# Shaping a minibinder against a virulence factor domain-containing protein

Target, a virulence factor domain-containing protein or one domain of it: MINIKIMYWKEIPVQILVEDSCIKRSVELDQRFQQAVDSIAMFDGSMGTDAYLDGWQWIESKSNMTLEIAIDKLTKYYNEGVPDNFVSNIRDQIKNGSRNESPGSIEKWINHDKPI

Starting binder, a helical minibinder of 84 residues: REEIVRRVDERLSEVYEKFKHRLNEKNVEPFYFFMESEARHILRELSAEFGGLDEDEIFRLADELVDEFVERKWPERLRELLRQ

In silico complex, binder last:
């Protein structure tokens, strides 16, 4: 049994942390995810304000996968599964008032089953 | 080059002084990401002004400058939590 923590800024995932009783490992997702946070924070007015800091949260879950398998599957899930145009999609949602800032909301754009 | 580093350090100092009351044991990683995002923002502005930095260089340099800032300015206990 391992603990899995995914760091989000609002709906954008940036980092995966997995841990068991002995080992803790952290892996940042591809650079494009932090680039997305930068871009959206500029667009929605959060940059340099309390709203930016308030947007960060860890989402926790548990799994029976091994630590190595969980990291591999989750990084591939996000890095390969999140569409190239997801930042444009979020911007469009902001413009039309449909944005869901909750962690997990962009996962419906991934055409693969979430490994956890 | 030294001008770029100096301007980023000034912005990081301003951000730190303004928000350091929110830095605590529970948010060392979010606060670190916040400072990196601010550093990248400044570097992107300077790159537009002076040219010569691509996104990979902006990420690398921002990471270096924020890490150096953390070592100099953050309370030791919080630095250790970040580095675990």
């Amino acid at each position: 049994m391992i603990n899995i923590k995914i760091m989000y800024w609002k709906e954008i995932p940036v980092q995966i942390l997995v841990e068991d009783s002995c080992i803790k490992r952290s892996v940042e997702l591809d650079q494009r995810f932090q680039q997305a946070v930068d871009s959206i924070a500029m667009f929605d007015g959060s940059m340099g304000t309390d709203a930016y800091l308030d947007g960060w949260q860890w989402i926790e879950s548990k799994s029976n996968m091994t630590l190595e398998i969980a990291i591999d599957k989750l990084t591939k899930y996000y890095n390969e599964g999140v569409p190239d145009n997801f930042v444009s999609n979020i911007r469009d949602q902001i413009k039309n008032g449909s944005r869901n800032e909750s962690p997990g909301s962009i996962e419906k754009w991934i055409n693969h089953d979430k490994p956890i | 080059r030294e001008e770029i580093v100096r301007r980023v350090d000034e912005r990081l100092s301003e951000v730190y002084e303004k928000f350091k009351h929110r830095l605590n044991e529970k948010n060392v990683e979010p606060f670190y990401f916040f400072m990196e995002s601010e550093a990248r923002h400044i570097l992107r502005e300077l790159s537009a002004e002076f040219g010569g930095l691509d996104e990979d260089e902006i990420f690398r340099l921002a990471d270096e400058l924020v890490d150096e800032f953390v070592e100099r300015k953050w309370p030791e206990r919080l630095r250790e939590l970040l580095r675990q």

The site combines a target helix bearing Gln31, Gln34, Gln35 and Asp38, a stretch running from Met47 to Asp54, and strands bearing Met7 and Trp56. All structures and binding effects here are computational predictions, with no laboratory measurement behind them. Each design is built from and compared with the working design, the best so far, beginning with the starting binder.

## The binder's second helix

What happens on changing binder arginine 44 to asparagine?

Prediction: Affinity is lower. Arg44 lies against target Asp38 and forms a salt bridge with it, whereas Asn44 makes no lasting contact. A short, neutral side chain probably lacks both the reach and the charge for this carboxylate.

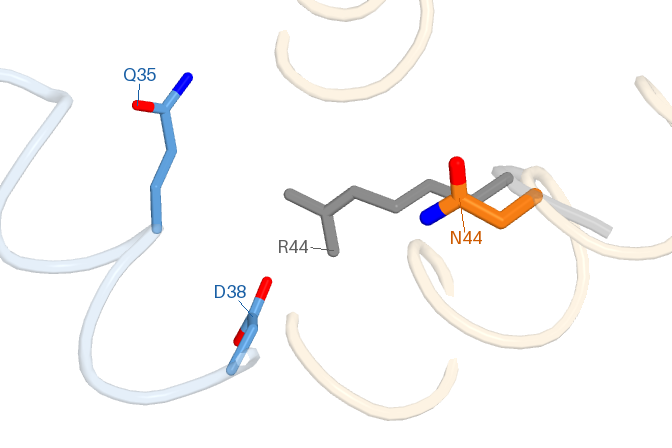
Arginine 44 to asparagine near target Gln35 and Asp38, with the old side chain gray, the new one orange and target residues blue. These views use one predicted model apiece and draw its polar contacts as dashes; the text follows the consensus of the predictions, so the two can differ.

How does binder phenylalanine 31 to valine fare?

Prediction: The replacement is predicted to be tolerated, though it is not kept. Phe31 rests on target Leu53, which the smaller valine only grazes. Full contact from an aromatic ring seems dispensable here.

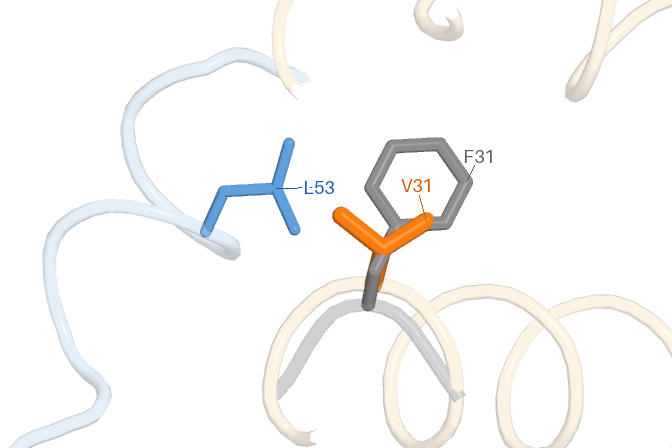
Phenylalanine 31 to valine beside target Leu53.

What about binder glutamate 38 to lysine?

Prediction: Affinity decreases. Glu38 hydrogen-bonds to the backbone of target Gly48, while lysine finds no stable partner. The lost bond or the reversed charge could be responsible, and this design cannot separate them.

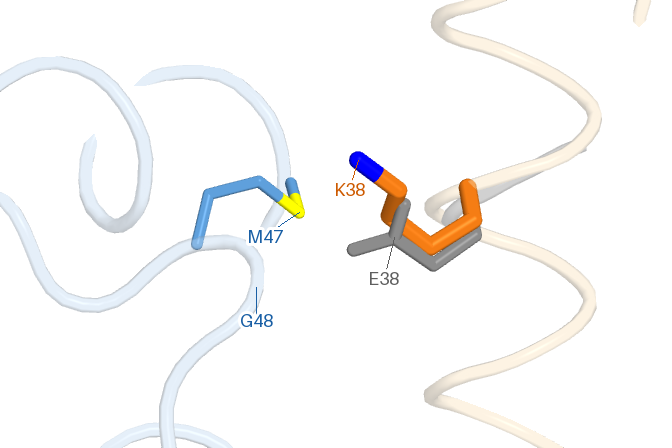
Glutamate 38 to lysine near target Met47 and Gly48.

## Around target Asp50, Gln35 and Asp38

What follows from binder arginine 22 to lysine together with phenylalanine 59 to leucine?

Prediction: Affinity is much lower. In the binder's first helix, Arg22 forms salt bridges with target Asp50 and Asp54; lysine retains only the Asp50 bridge, though both touch target Leu53. In the third helix, Phe59 covers target Gln31, Gln34 and Gln35, while leucine reaches only Gln31. Either loss could matter, even though both replacements are chemically conservative.

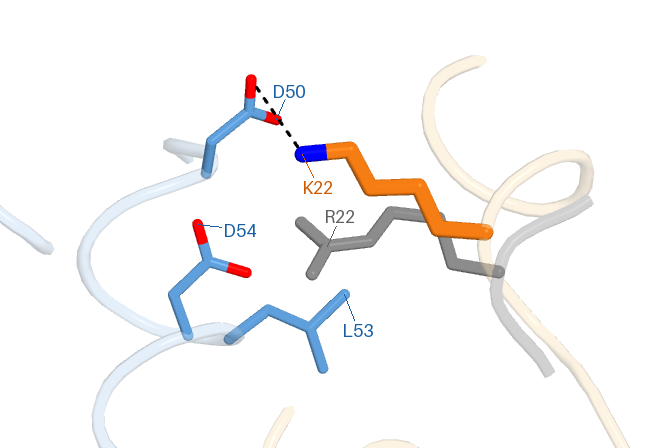
Arginine 22 to lysine beside target Asp50, Leu53 and Asp54.

And binder serine 37 to arginine with arginine 40 to proline?

Prediction: The pair is predicted to be severely damaging. Ser37 hydrogen-bonds to target Asp38 and touches target Tyr52, while Arg40 bonds to target Gln34 and pairs with Asp38. The variant cannot be placed reliably on the target. Arginine may crowd serine's small space, and proline may disrupt the helix.

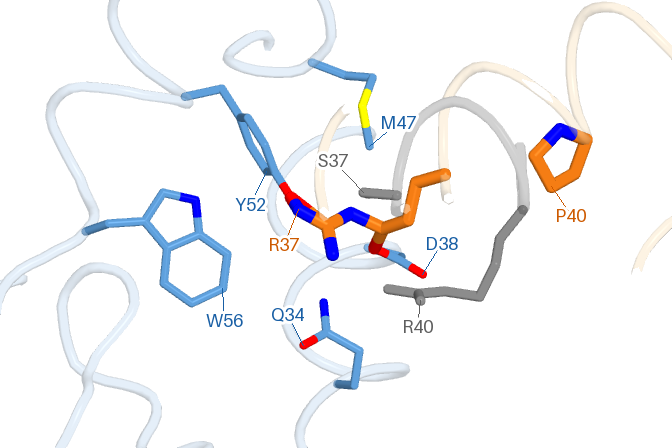
Serine 37 to arginine and arginine 40 to proline near target Gln34, Asp38 and Tyr52.

What comes of binder glutamate 55 to leucine plus phenylalanine 59 to histidine?

Prediction: Affinity decreases sharply. Glu55 hydrogen-bonds to target Gln35, which a leucine side chain cannot do. His59 keeps contact with target Gln31 but gives up Gln34 and Gln35. Together they appear to loosen the third helix's hold on these glutamines.

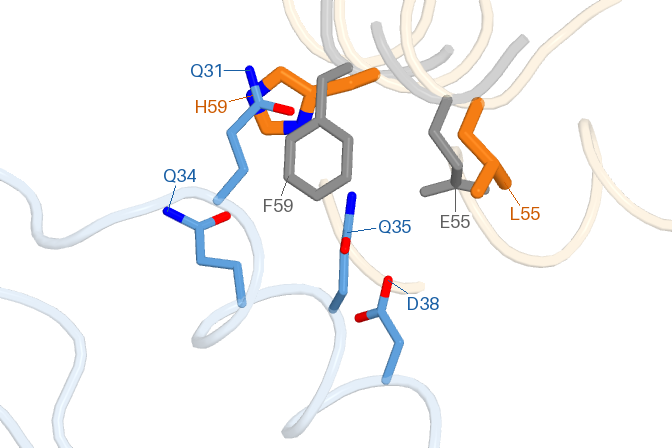
Glutamate 55 to leucine and phenylalanine 59 to histidine beside target Gln31, Gln34 and Gln35.

## Along the second helix, from target Gly48 to Trp56

What does binder glutamate 38 to tryptophan do?

Prediction: It is predicted to be harmless, and the working design stays unchanged. Tryptophan exchanges the hydrogen bond to target Gly48 for contact with target Met47 and Gly48. That bond therefore seems replaceable, and lysine may have suffered from its charge or from offering nothing in return.

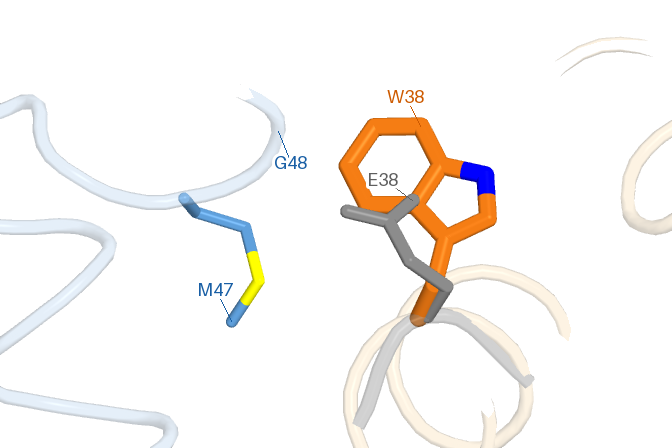
Glutamate 38 to tryptophan beside target Met47 and Gly48.

How does binder proline 30 to glutamine compare?

Prediction: Affinity increases, and this becomes the working design. Both residues lie against target Met7 and Trp56, so their partners alone do not explain the gain. Nearby, binder Glu29 now touches target Trp58 and binder Phe33 reaches Met7, while binder Lys18 takes over from Glu38 in bonding to target Gly48. Removing proline's backbone constraint may let the helix settle differently.

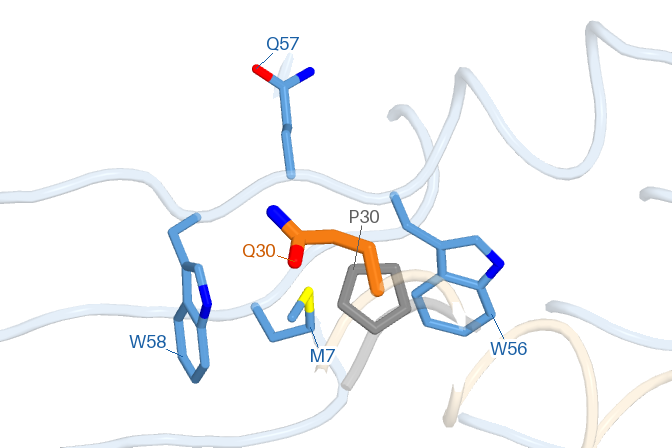
Proline 30 to glutamine beside target Met7, Trp56 and Trp58.

What happens with binder serine 37 to aspartate and arginine 40 to valine?

Prediction: Affinity is far lower. Ser37 and Arg40 both engage target Asp38 in the working design, but the variant has no dependable binding position. Adding a negative charge near that aspartate while removing a positive one plausibly creates repulsion.

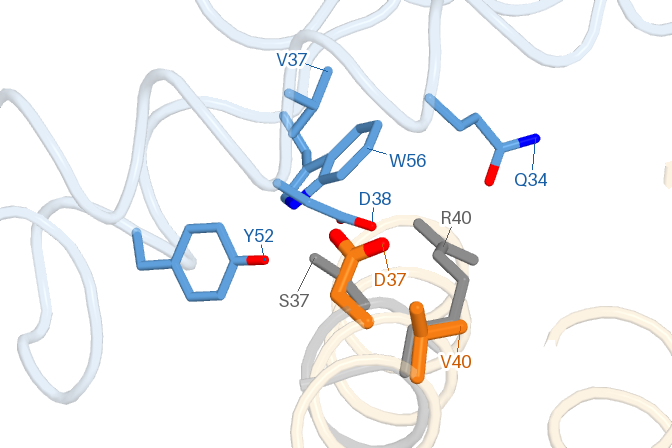
Serine 37 to aspartate and arginine 40 to valine, overlaid on the earlier design's pose near target Gln34, Asp38 and Tyr52.

What about binder phenylalanine 31 to histidine with glutamine 84 to aspartate?

Prediction: The combination is predicted to be harmful. His31 still meets target Leu53, but the binder's last residue loses its backbone hydrogen bond to target Lys24. Since valine was tolerated at 31, ring polarity or the altered tail is a likelier cause than size.

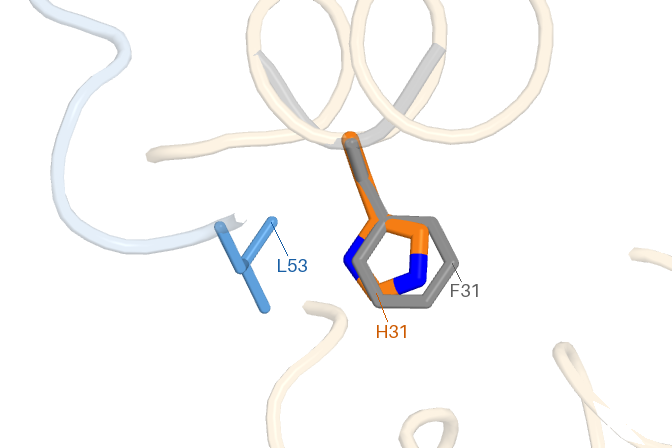
Phenylalanine 31 to histidine beside target Leu53.

## The target's strands and the helices beside them

What results from binder glutamine 30 to lysine and phenylalanine 59 to aspartate?

Prediction: Affinity decreases greatly. Lys30 stays on target Trp56 but loses target Met7. Asp59 only brushes target Gln31 and Gln34 and leaves Gln35. A short, charged side chain is probably a poor substitute for the broad ring, though either replacement may contribute.

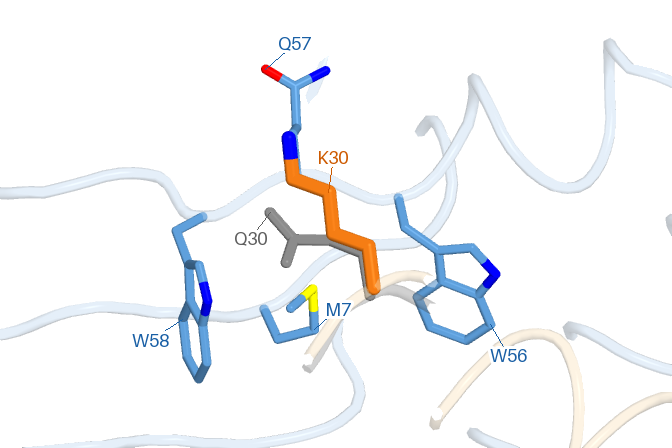
Glutamine 30 to lysine near target Met7 and Trp56.

How do binder arginine 22 to phenylalanine and arginine 44 to tyrosine fare together?

Prediction: They are predicted to be very damaging. Phe22 keeps contact with target Leu53 but cannot form the salt bridges to target Asp50 and Asp54. Tyr44 loses the bridge to target Asp38 and hardly reaches it. Neutral rings seem ill-suited to these acidic patches.

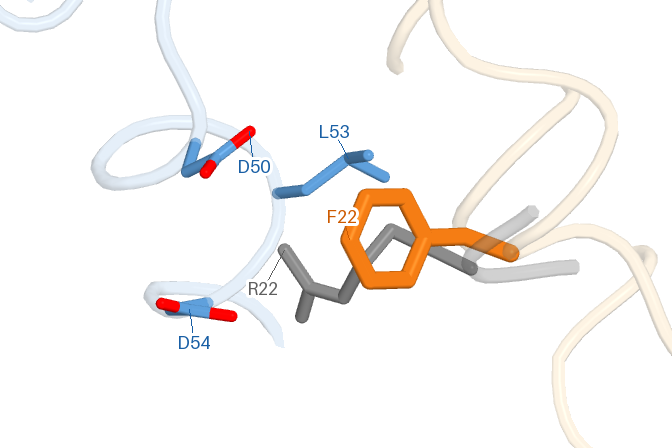
Arginine 22 to phenylalanine beside target Asp50, Leu53 and Asp54.

And binder arginine 44 to tyrosine alone?

Prediction: Affinity is lower. Here tyrosine touches target Asp38 and hydrogen-bonds to it, yet this apparently cannot replace the salt bridge. The decline is smaller than for the preceding pair, suggesting that replacing Arg22 carries its own cost.

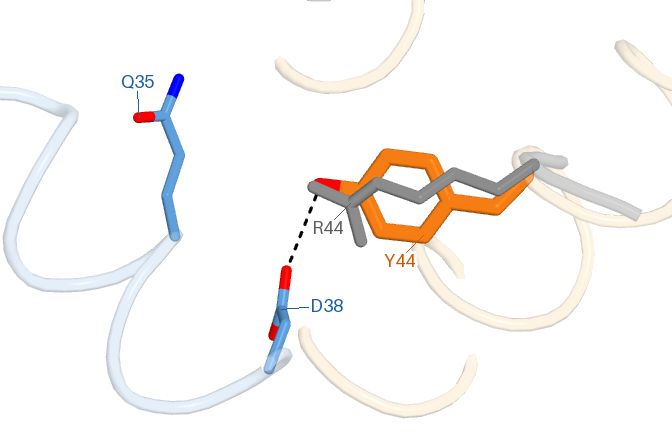
Arginine 44 to tyrosine near target Gln35 and Asp38.

What is the effect of binder phenylalanine 33 to methionine with arginine 40 to histidine?

Prediction: The pair is predicted to be advantageous, and both replacements enter the working design. Met33 keeps target Met7 and Trp56 but releases Val14, Gln15 and Gln34. His40 trades arginine's bond to target Gln34 and salt bridge to Asp38 for close contact and a hydrogen bond with Asp38, while binder Ser37 loses its hydrogen bonds to the target. These contacts do not readily explain the gain. Smaller side chains may fit more comfortably, but neither can be credited alone.

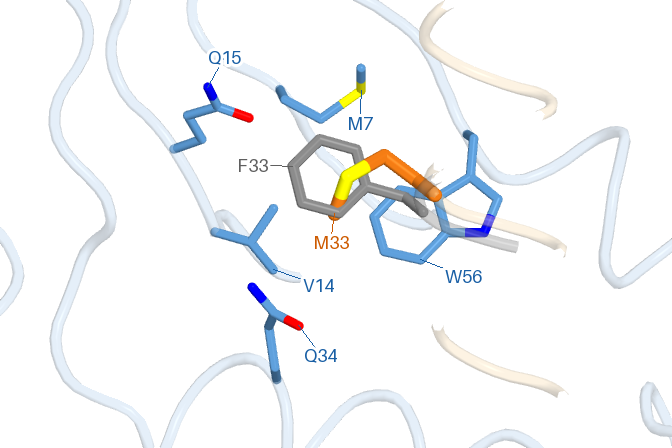
Phenylalanine 33 to methionine beside target Met7, Val14, Gln15, Gln34 and Trp56.

## The target's aspartates and tryptophans

What follows from binder glutamate 38 to lysine plus arginine 44 to lysine?

Prediction: Affinity is much lower. In the working design, Glu38 touches target Tyr52 and Arg44 pairs with target Asp38; the variant's placement is too uncertain to assign contacts. Lysine at 38 was already unfavorable alone, so this does not establish whether lysine could serve at 44.

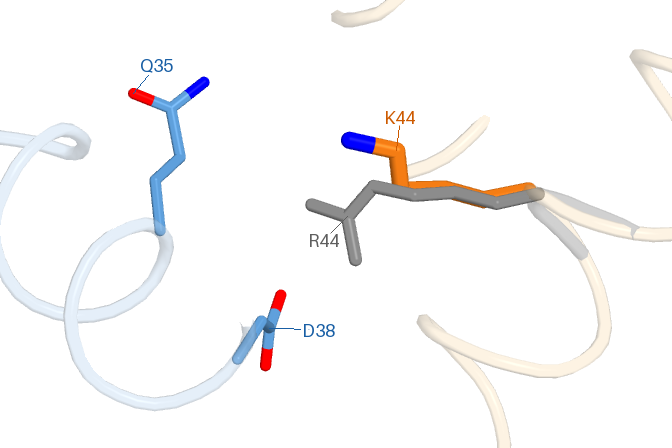
Arginine 44 to lysine, overlaid on the earlier design's pose near target Gln35 and Asp38.

What about binder arginine 22 to valine with glutamine 30 to tyrosine?

Prediction: Affinity decreases steeply, and no trustworthy binding arrangement emerges. Valine cannot reproduce Arg22's salt bridges to target Asp50 and Asp54. Tyrosine might also be too bulky where Gln30 meets target Met7 and Trp56.

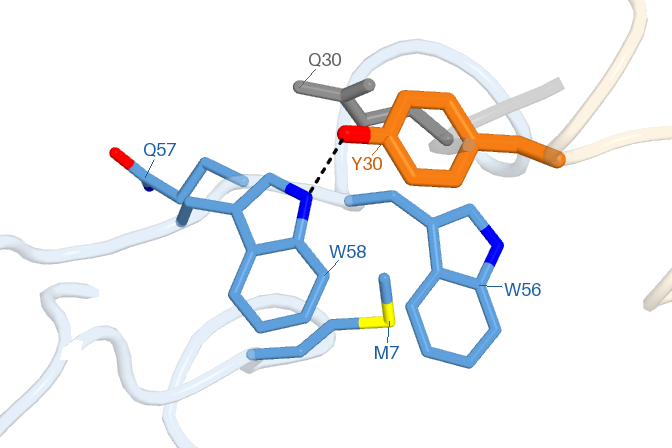
Glutamine 30 to tyrosine near target Met7 and Trp56.

How do binder glutamine 30 to lysine and methionine 33 to histidine compare?

Prediction: They are predicted to be harmful. Lys30 again keeps target Trp56 and loses Met7. His33 retains both and adds a hydrogen bond to target Gln15, without rescuing the design. This largely nonpolar patch may disfavor the added charge or polarity.

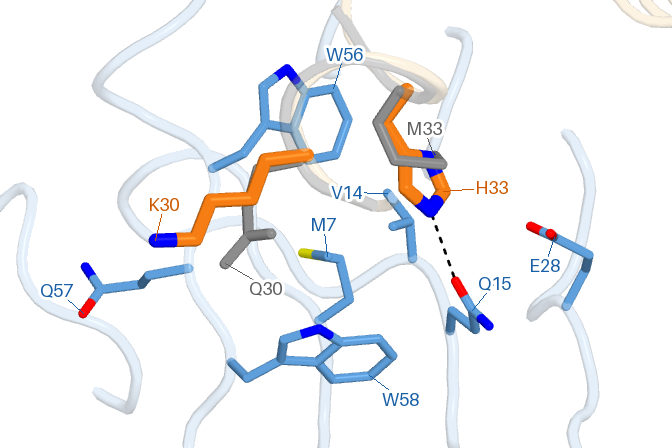
Glutamine 30 to lysine and methionine 33 to histidine near target Met7, Gln15 and Trp56.

What happens on changing binder arginine 22 to threonine and phenylalanine 59 to histidine?

Prediction: Affinity is far lower, and the model cannot settle on how the variant binds. Threonine lacks the charge that pairs Arg22 with target Asp50 and Asp54, and histidine is smaller and more polar than the ring covering target Gln31, Gln34 and Gln35. Both anchors may weaken at once.

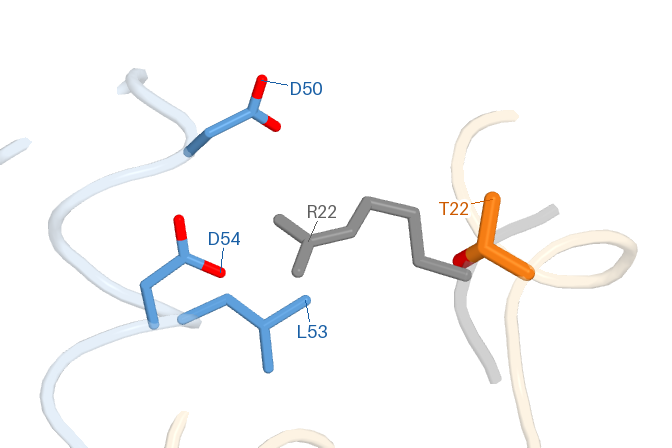
Arginine 22 to threonine, overlaid on the earlier design's pose near target Asp50, Leu53 and Asp54.

What comes of binder glutamate 29 to asparagine with glutamate 55 to tyrosine?

Prediction: The pair is predicted to be highly damaging. Asn29 still touches target Trp58 and Tyr55 touches target Gln35, but the glutamates' hydrogen bonds to those residues are gone. Binder His40 also leaves target Asp38, and binder Glu36 sits near the like-charged target Glu28. Touch alone seems a poor substitute for those bonds.

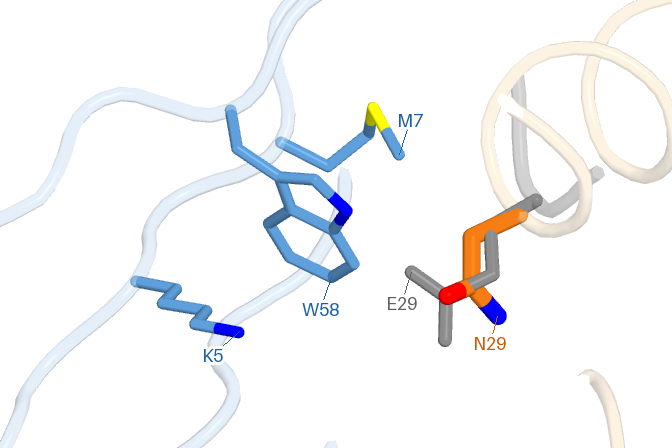
Glutamate 29 to asparagine near target Lys5, Met7 and Trp58.

## What this target wants from a binder

The best design overall carries proline 30 to glutamine, phenylalanine 33 to methionine and arginine 40 to histidine. Its modelled interface is confident, and its predicted affinity is higher than the starting binder's.

Final binder: REEIVRRVDERLSEVYEKFKHRLNEKNVEQFYMFMESEAHHILRELSAEFGGLDEDEIFRLADELVDEFVERKWPERLRELLRQ

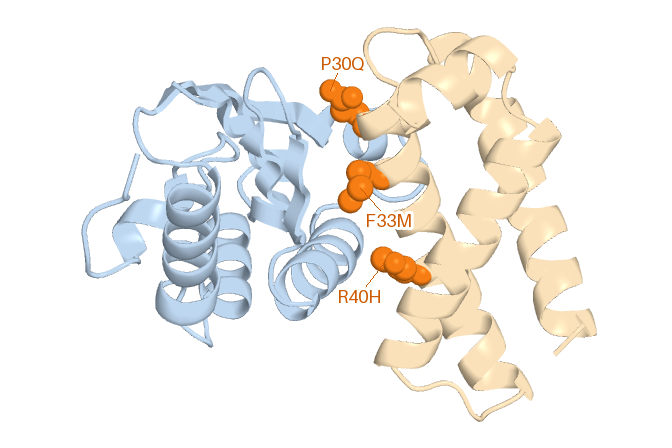
The final complex, with the target pale blue, the binder pale orange and side chains that differ from the start as orange spheres.

The predictions favor arginines facing the target's aspartates: binder Arg44 for Asp38, and binder Arg22 for Asp50 and Asp54. They also favor the broad, nonpolar binder Phe59 over the target's glutamines, with binder Glu55 and Glu29 accepting hydrogen bonds from target Gln35 and Trp58. Of these positions, only 44 is tested alone, so the others are less certain.

Against target Met7 and Trp56, the favored binder residues are the flexible, uncharged Gln30 and Met33, the latter accompanied by His40 at target Asp38. Binder position 31 tolerates a smaller nonpolar residue, and 38 tolerates tryptophan.

The predictions argue against neutral replacements for Arg22 or Arg44, smaller side chains at 59, lysine at 30 or 38, and a charged residue at 37 combined with proline or valine at 40.